# Tuning a nanobody against a Marinomonas HPt domain-containing protein

The target is an HPt domain-containing protein from Marinomonas.

Target sequence: MFEVKVFDNTDYESRLACNHDLMVLVAGEFIKEASGLLETLKAYMTNQDWQNVALVVHRLKGAGLEVSGHRFCRLIDEVEVLVERHKIDALPKHLTVLLDEFETLVLALNQEILR

Starting nanobody, numbered sequentially along the chain: EVQLVESGGGLVQPGGSLRLSCAASGRTFSWYSMAWFRQAPGQEREFVAGISPSGRITLYADSVRGRFTNSRDNSKNTLYLQMNSLRAEDTAVYYCAASSRLGLGKLYLESNYDYWGQGTLVTVSS

Structure prediction before any mutation:
Amino acid sequence: MFEVKVFDNTDYESRLACNHDLMVLVAGEFIKEASGLLETLKAYMTNQDWQNVALVVHRLKGAGLEVSGHRFCRLIDEVEVLVERHKIDALPKHLTVLLDEFETLVLALNQEILR
Amino acid sequence: EVQLVESGGGLVQPGGSLRLSCAASGRTFSWYSMAWFRQAPGQEREFVAGISPSGRITLYADSVRGRFTNSRDNSKNTLYLQMNSLRAEDTAVYYCAASSRLGLGKLYLESNYDYWGQGTLVTVSS
């Protein structure tokens, strides 16, 4: 059974050489950075600034990969496709789902890494 | 900008029920985490219930868990608090709040909420 995990702890630990202090640092920086990017994303969508929406979405994917947040990144991929195809009417609902997934990822990091 | 207006408060006997509503105006209600807070006379405002943008994640203060249900209808831009088995200590002004801030993992923190309604009074009394 292969499911996309909220957070791939094994991959995260391996990439950071089992260094727990670094894993804590990177997770903390992710939460701060991604929170800010998501707030910025809301503003750009509200102002219909689709070029900057695309840039922020790309940065969000990079941040999500750093913490092995693969489920979050999959949803970001869906948003990227909608922006590329100019499917503007679908974006607000996809952002709602992405925001919920971000909170789920934060909870997982708090439980498994940041305790 | 988000504007929030609470309604449904009133006088009710102990053991009774009330349903509070919070009507939101604004472009993207479904992008906000929402919460209910309450403030009794002479007390600090306290967290009651929180809910994520989609409604999938909910959190309750221990004092209300099992008696209150927080829900939202994003198609109607409305947040609800169903309050059952009301007690005298539930007497308070109830506030609806919205947060544009994310990744805080702490829906219970008052400082995370940017927009507030004016409040609706609930009185639980014989």
């Amino acid at each position: 059974m292969f499911e996309v995990k909220v957070f791939d702890n094994t991959d995260y630990e391996s990439r950071l050489a089992c260094n727990h202090d670094l894993m804590v640092l990177v997770a903390g920086e992710f939460i701060k950075e991604a929170s800010g990017l998501l707030e910025t994303l809301k503003a750009y969508m509200t102002n219909q600034d689709w070029q900057n929406v695309a840039l922020v979405v790309h940065r969000l994917k990079g941040a999500g990969l750093e913490v092995s947040g693969h489920r979050f990144c999959r949803l970001i991929d869906e948003v990227e496709v909608l922006v590329e195809r100019h499917k503007i009417d679908a974006l607000p609902k996809h952002l709602t789902v992405l925001l919920d997934e971000f909170e789920t990822l934060v909870l997982a990091l708090n439980q498994e890494i940041l305790r | 900008e988000v504007q929030l207006v609470e309604s449904g408060g009133g006088l009710v006997q102990p053991g009774g029920s009330l349903r509070l509503s919070c009507a939101a105006s604004g472009r993207t209600f479904s992008w906000y985490s929402m919460a209910w807070f309450r403030q009794a006379p002479g007390q600090e405002r306290e967290f009651v219930a929180g809910i994520s943008p989609s409604g999938r994640i909910t959190l309750y203060a221990d004092s209300v868990r099992g008696r209150f249900t927080n829900s939202r209808d994003n198609s109607k831009n409305t947040l609800y608090l169903q309050m059952n088995s009301l007690r005298a200590e539930d007497t308070a002004v109830y506030y609806c709040a919205a947060s544009s801030r994310l990744g805080l993992g702490k829906l219970y923190l008052e400082s995370n909420y940017d927009y507030w309604g004016q409040g609706t009074l609930v009185t639980v009394s014989s």

All structures and binding outcomes here are computer predictions, not measurements.

## CDR1 and CDR3 against the target helices

Round 1. If you make W31F+L102I+G103R in the starting design, our first template, predicted binding goes down. In the template, binder Trp31 lies against target Met45, Pro92, Leu95 and Leu99 and hydrogen-bonds to the Pro92 backbone, while binder Leu102 meets target Leu38, Leu99 and Phe102. Phenylalanine lacks tryptophan's ring NH, and isoleucine branches closer to the backbone than leucine. Either could matter, but the variant has no reliable pose to inspect.

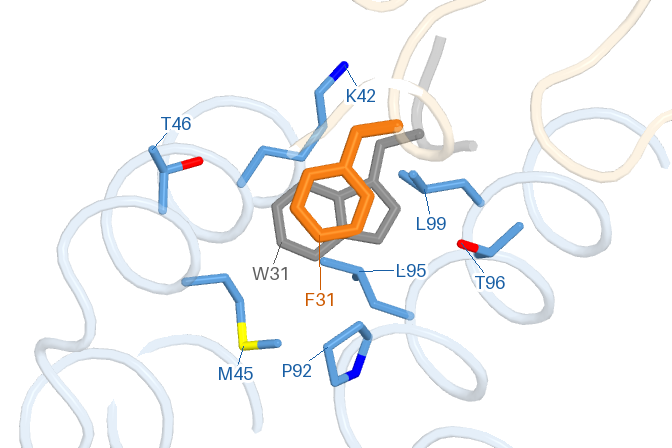
W31F near target Lys42, Met45, Pro92 and Leu99, with the old side chain gray, the new one orange and target residues blue. Only one of the repeated predictions is pictured each time, with dashes for its possible hydrogen bonds; a bond that most other predictions lack is treated as absent in the text.

Round 2. When G103R is applied alone, contact with the target should weaken. Binder Gly103 hydrogen-bonds through its backbone to target Glu103. Arginine looks like a natural partner for that acid, yet the model can no longer place the binder confidently. The loop may need glycine's small size or flexibility.

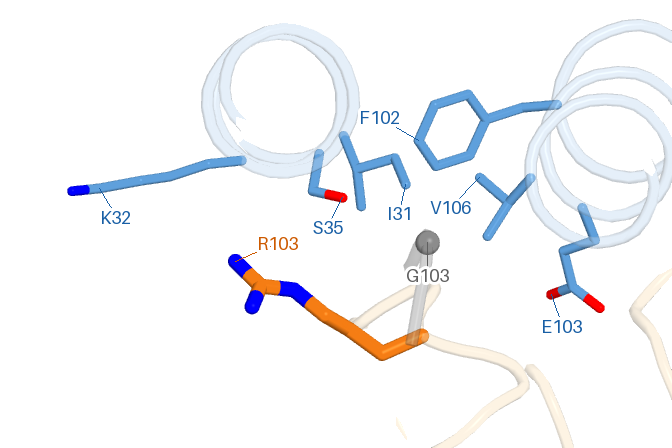
G103R with target Ser35, Phe102, Glu103 and Val106.

Round 3. In this model, W31Q+L102E+G103F appears to leave the binder worse at binding the target. No convincing complex emerges. Two hydrophobic contact residues become polar or charged, probably a poor match for the target's leucines, and the glycine is lost again.

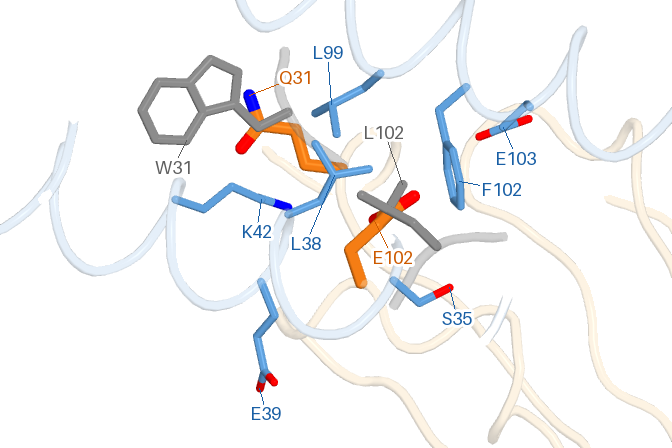
L102E and W31Q with target Leu38, Lys42, Leu99 and Phe102.

## CDR2 and the neighbouring loops

Round 4. According to the prediction, the P53Y+S100D+L102R variant binds worse than the template. Binder Pro53 and Leu102 both rest on target Leu99 in the template, and the binder's Ser100 backbone bonds to target Lys42. Putting charges beside that nonpolar surface may be costly, though the new pose is too uncertain to confirm it.

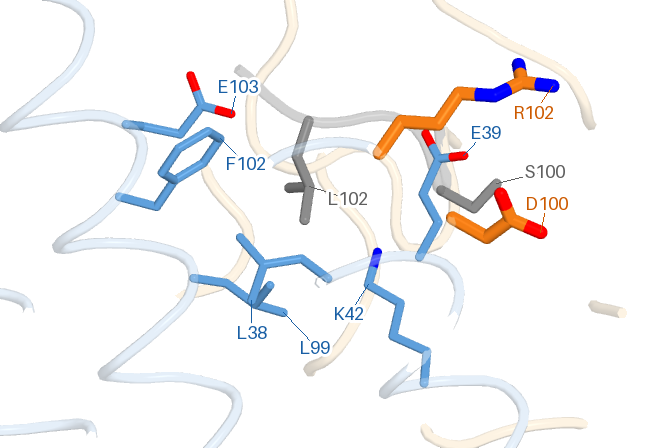
L102R and S100D overlaid on the template's pose, with target Leu38, Glu39, Lys42 and Leu99.

Round 5. Within the binder, the S52G+S54F+R56I change decreases predicted affinity. Binder Ser52 and Ser54 hydrogen-bond to target Asp100, and binder Arg56 forms a salt bridge with it. None of the replacements has a polar side chain to offer that carboxylate, which plausibly explains why no dependable pose is found.

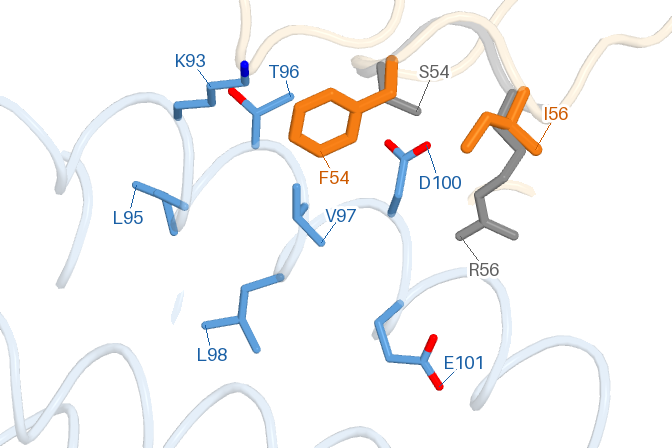
S54F and R56I overlaid on the template's pose, with target Thr96, Val97 and Asp100.

Round 6. If you make S30N+L102N+G105Y, binding is expected to drop. In the template, binder Ser30 hydrogen-bonds to target Thr96, and binder Gly105 only grazes target Glu103 and Val106. The variant's placement is unresolved. Losing the hydrophobic leucine is one suspect, but it cannot be separated from the other mutations.

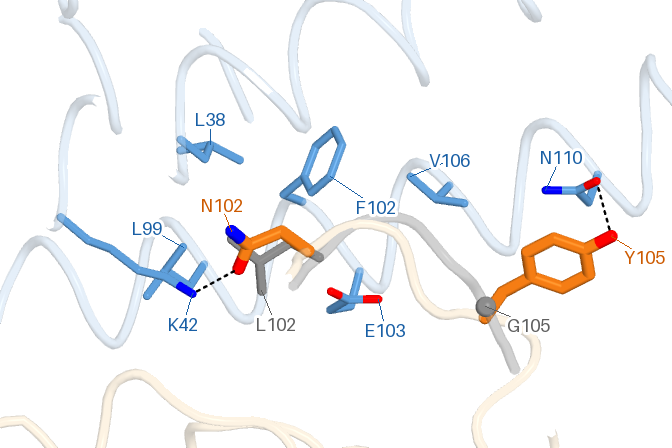
L102N and G105Y with target Leu38, Phe102, Glu103 and Val106.

Round 7. With I57Y applied, the hold on the target should loosen. Binder Ile57 makes only glancing contact with target Asp100, Glu103 and Thr104, yet tyrosine leaves the model without a trustworthy pose. The ring may be too bulky; the contacts themselves don't explain the loss.

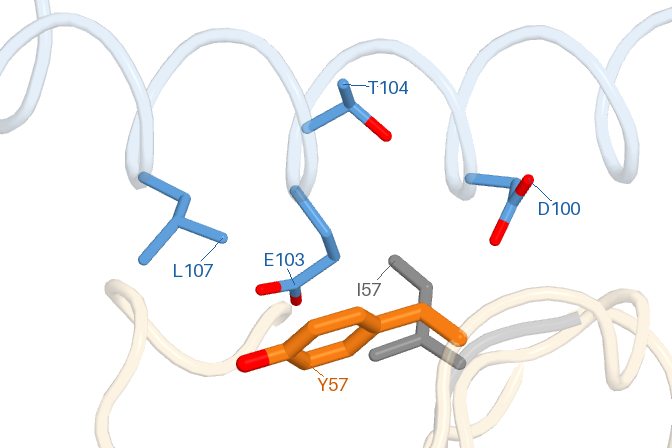
I57Y with target Asp100, Glu103, Thr104 and Leu107.

## CDR1 and CDR3 around target Lys42

Round 8. In this model, S30K+S100V+L102Y appears to make a poorer binder. Lysine removes the serine hydroxyl facing target Thr96, valine adds branching near target Lys42, and tyrosine brings a larger, more polar group to the patch around target Leu38. With no settled pose, the cause stays open, and the starting design remains the template.

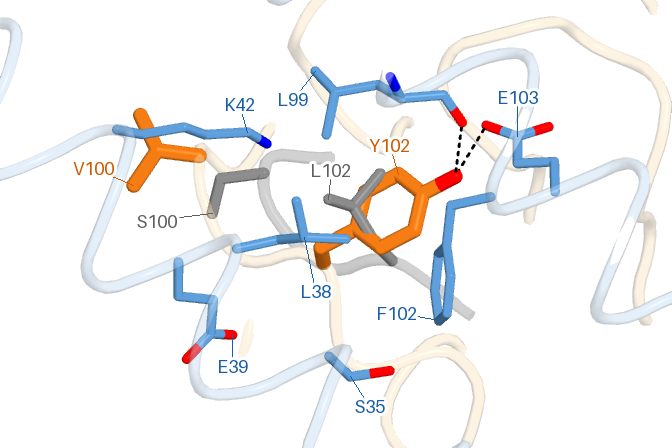
L102Y and S100V with target Leu38, Lys42, Leu99 and Phe102.

Round 9. The prediction has R27K+S30W+L104G binding far better than the template. Binder Trp30 trades serine's hydrogen bonds for packing against target Met45, Pro92, Leu95 and Thr96. Its neighbour Trp31 moves from target Met45 and Pro92 to Leu38 and Leu41, and binder Tyr32 gains a hydrogen bond to target Lys42.

In CDR3, Gly104 makes a backbone hydrogen bond to target Glu103, which the leucine only brushed. Binder Lys27 has no lasting contact, where arginine skimmed target Thr46. Broader hydrophobic coverage and a more pliable CDR3 could both contribute. All three mutations enter the template.

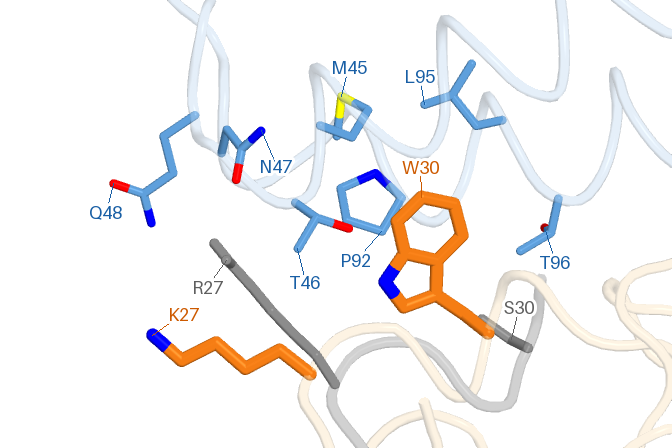
S30W and R27K with target Met45, Thr46, Pro92, Leu95 and Thr96.

Round 10. The W30S+R56K+S100F change sharply decreases the binder's modelled affinity. Binder Ser30 recovers its hydrogen bonds to target Thr96, binder Trp31 returns to target Met45 and Pro92, and binder Tyr32 lets go of target Lys42. The new Phe100 leans on that lysine and bonds to it through the backbone. Binder Lys56, like the arginine in this template, hardly reaches target Asp100. The added contacts apparently fail to make up for those lost, so the template stands.

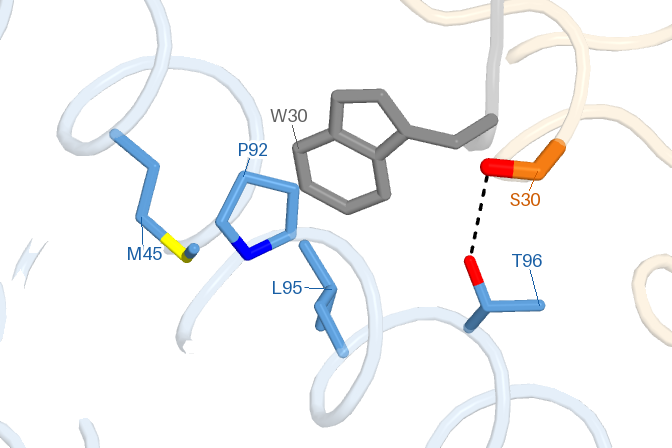
W30S with target Met45, Pro92, Leu95 and Thr96.

Round 11. If you make W30S+S100F+R101A, predicted binding goes up. Binder Ser30 again bonds to target Thr96 and binder Trp31 returns to target Met45, but now the pose shifts. Where binder Ser100 only grazed target Glu39 and Lys42, Phe100 packs against both, plus Leu38 and Leu99. Binder Ala101 replaces arginine's faint contact with target Glu103 by packing on target Leu38 and making a backbone hydrogen bond to target Ser35. Binder Glu1 also gains a salt bridge to target Lys42.

Two of these mutations appear in round 10, so context matters. A small residue at 101 may let the phenylalanine settle onto the leucines, although this variant also keeps binder Arg56, so alanine cannot take sole credit. This becomes the template.

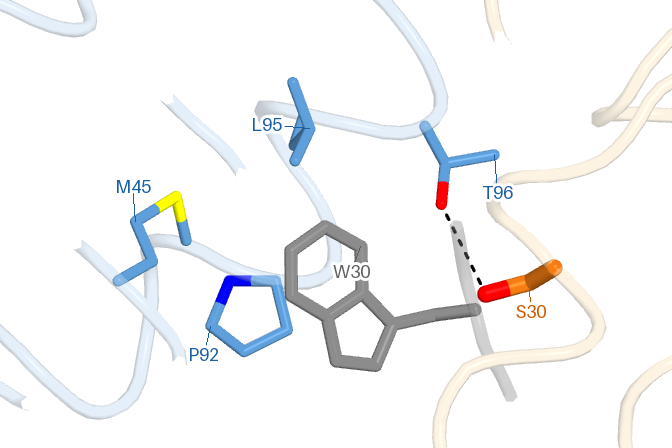
W30S beside target Met45, Pro92, Leu95 and Thr96.

## Along the CDR3 loop

Round 12. When G103L is applied, binding should weaken. Binder Gly103 now sits just within reach of target Ser35, and leucine finds no stable partner. Binder Leu102 picks up target Ser35, Leu38 and Glu39, but binder Ala101 loses target Leu38 and binder Ser33 loses its hydrogen bond to target Glu103. Together with round 2, this suggests that a large side chain here disturbs the loop's shape.

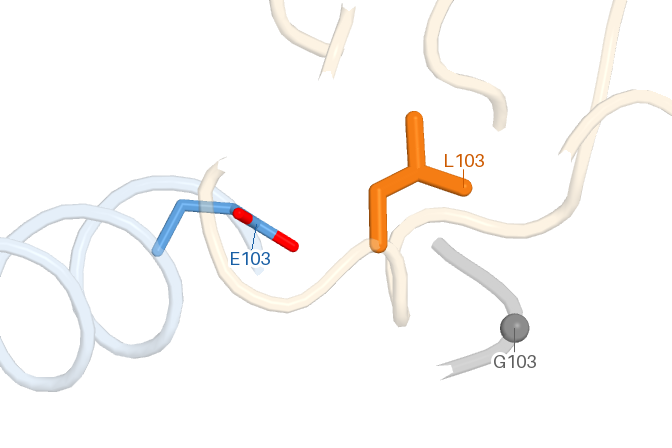
G103L with target Glu103, the old binder overlaid on the new pose.

Round 13. In this model, E110P appears to leave the binder better at binding the target. Neither glutamate nor proline makes steady contact from this position. Elsewhere, binder Leu102 gains packing on target Val106, while the binder's Glu1 salt bridge and its Ile57 contact with target Glu103 disappear. Those changes don't clearly explain the gain. Proline may stiffen CDR3, or removing a negative charge may help against an acidic surface. The template takes on E110P.

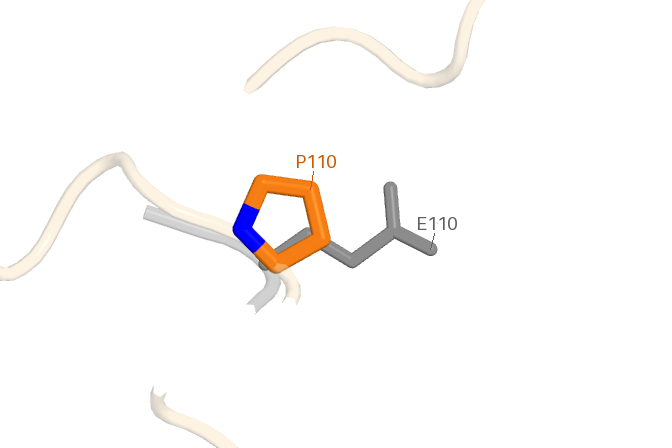
E110P, with no target residue close enough to be drawn.

Round 14. According to the prediction, F100S+A101I+S111E binds less well than the template. Binder Ser100 hydrogen-bonds to target Glu39 and Lys42 but gives up the ring's packing on target Leu38 and Leu99. Binder Ile101 keeps alanine's packing partners and adds target Glu39, yet loses the backbone bond to target Ser35. Binder position 111 stays out of contact, and binder Tyr32 loses target Lys42. The new polar contacts seem a poor exchange, and none of these mutations is kept.

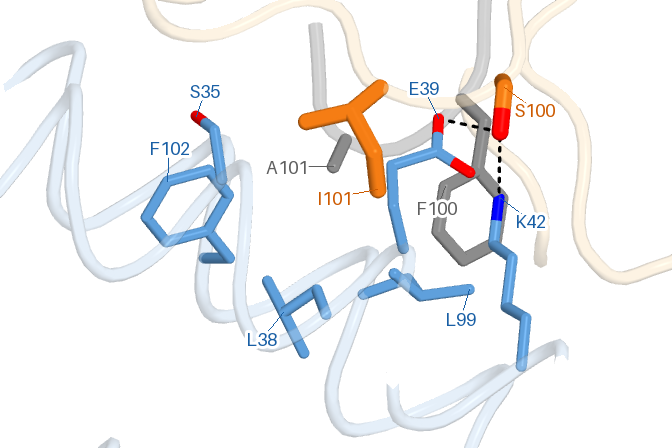
A101I and F100S with target Ser35, Leu38, Glu39, Lys42 and Leu99.

## CDR1 at position 32

Round 15. Within the binder, Y32I greatly decreases computed affinity. Tyr32 hydrogen-bonds to target Lys42, whereas isoleucine, shorter and without a hydroxyl, makes no consistent contact. The backbones of binder Trp31 and Phe100 bond to the lysine instead, but binder Ser33, Pro53 and Phe100 lose target Glu103, Asp100 and Leu38, respectively. The tyrosine may therefore help seat all three loops, and it stays.

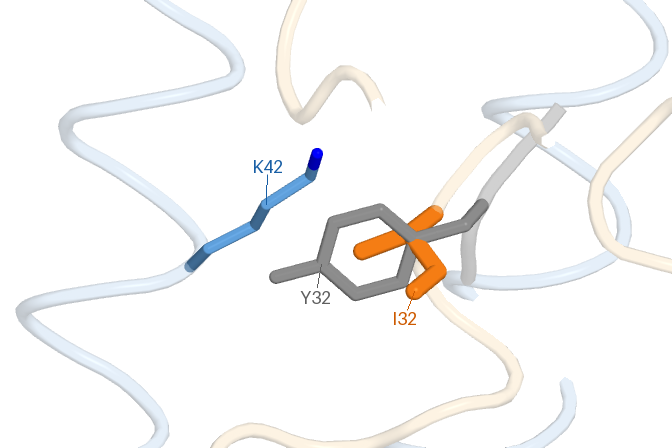
Y32I with target Lys42.

## The whole interface

The best design is the round 13 template, R27K+S100F+R101A+L104G+E110P relative to the start, with position 30 back to serine. It is predicted to bind far better than the starting nanobody, with a confidently modelled interface.

Final sequence: EVQLVESGGGLVQPGGSLRLSCAASGKTFSWYSMAWFRQAPGQEREFVAGISPSGRITLYADSVRGRFTNSRDNSKNTLYLQMNSLRAEDTAVYYCAASFALGGGKLYLPSNYDYWGQGTLVTVSS

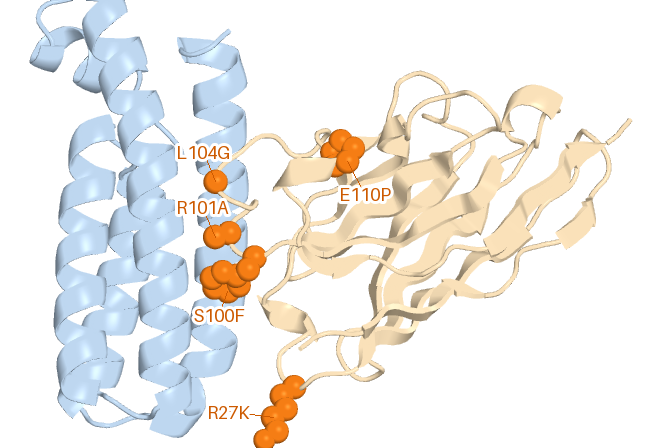
The final complex, with the target pale blue, the binder pale orange and side chains that differ from the start as orange spheres.

The predictions favor aromatic cover for the target's hydrophobic surface: binder Trp31 against target Met45, Pro92, Leu95 and Leu99, and binder Phe100 against target Leu38 and Leu99. Beside that ring, they favor a small Ala101, which fits against target Ser35, Leu38 and Phe102. In this pose binder Leu102 lies on target Glu103 and Val106, and the backbones of binder Ala101 and Gly104 both bond to target Ser35.

Around that core, they favor hydroxyl groups, most clearly binder Tyr32 for target Lys42. Binder Ser30 serves target Thr96, binder Ser33 serves target Glu103, and binder Ser52 and Ser54 share target Asp100. Away from the contacts, proline is preferred to glutamate at binder position 110.

The single mutations argue against large side chains at binder position 103, tyrosine at 57 and isoleucine at 32. Less directly, the combined ones argue against polar or charged replacements for binder Trp31 and Leu102, and against stripping CDR2 of its hydrogen-bond donors.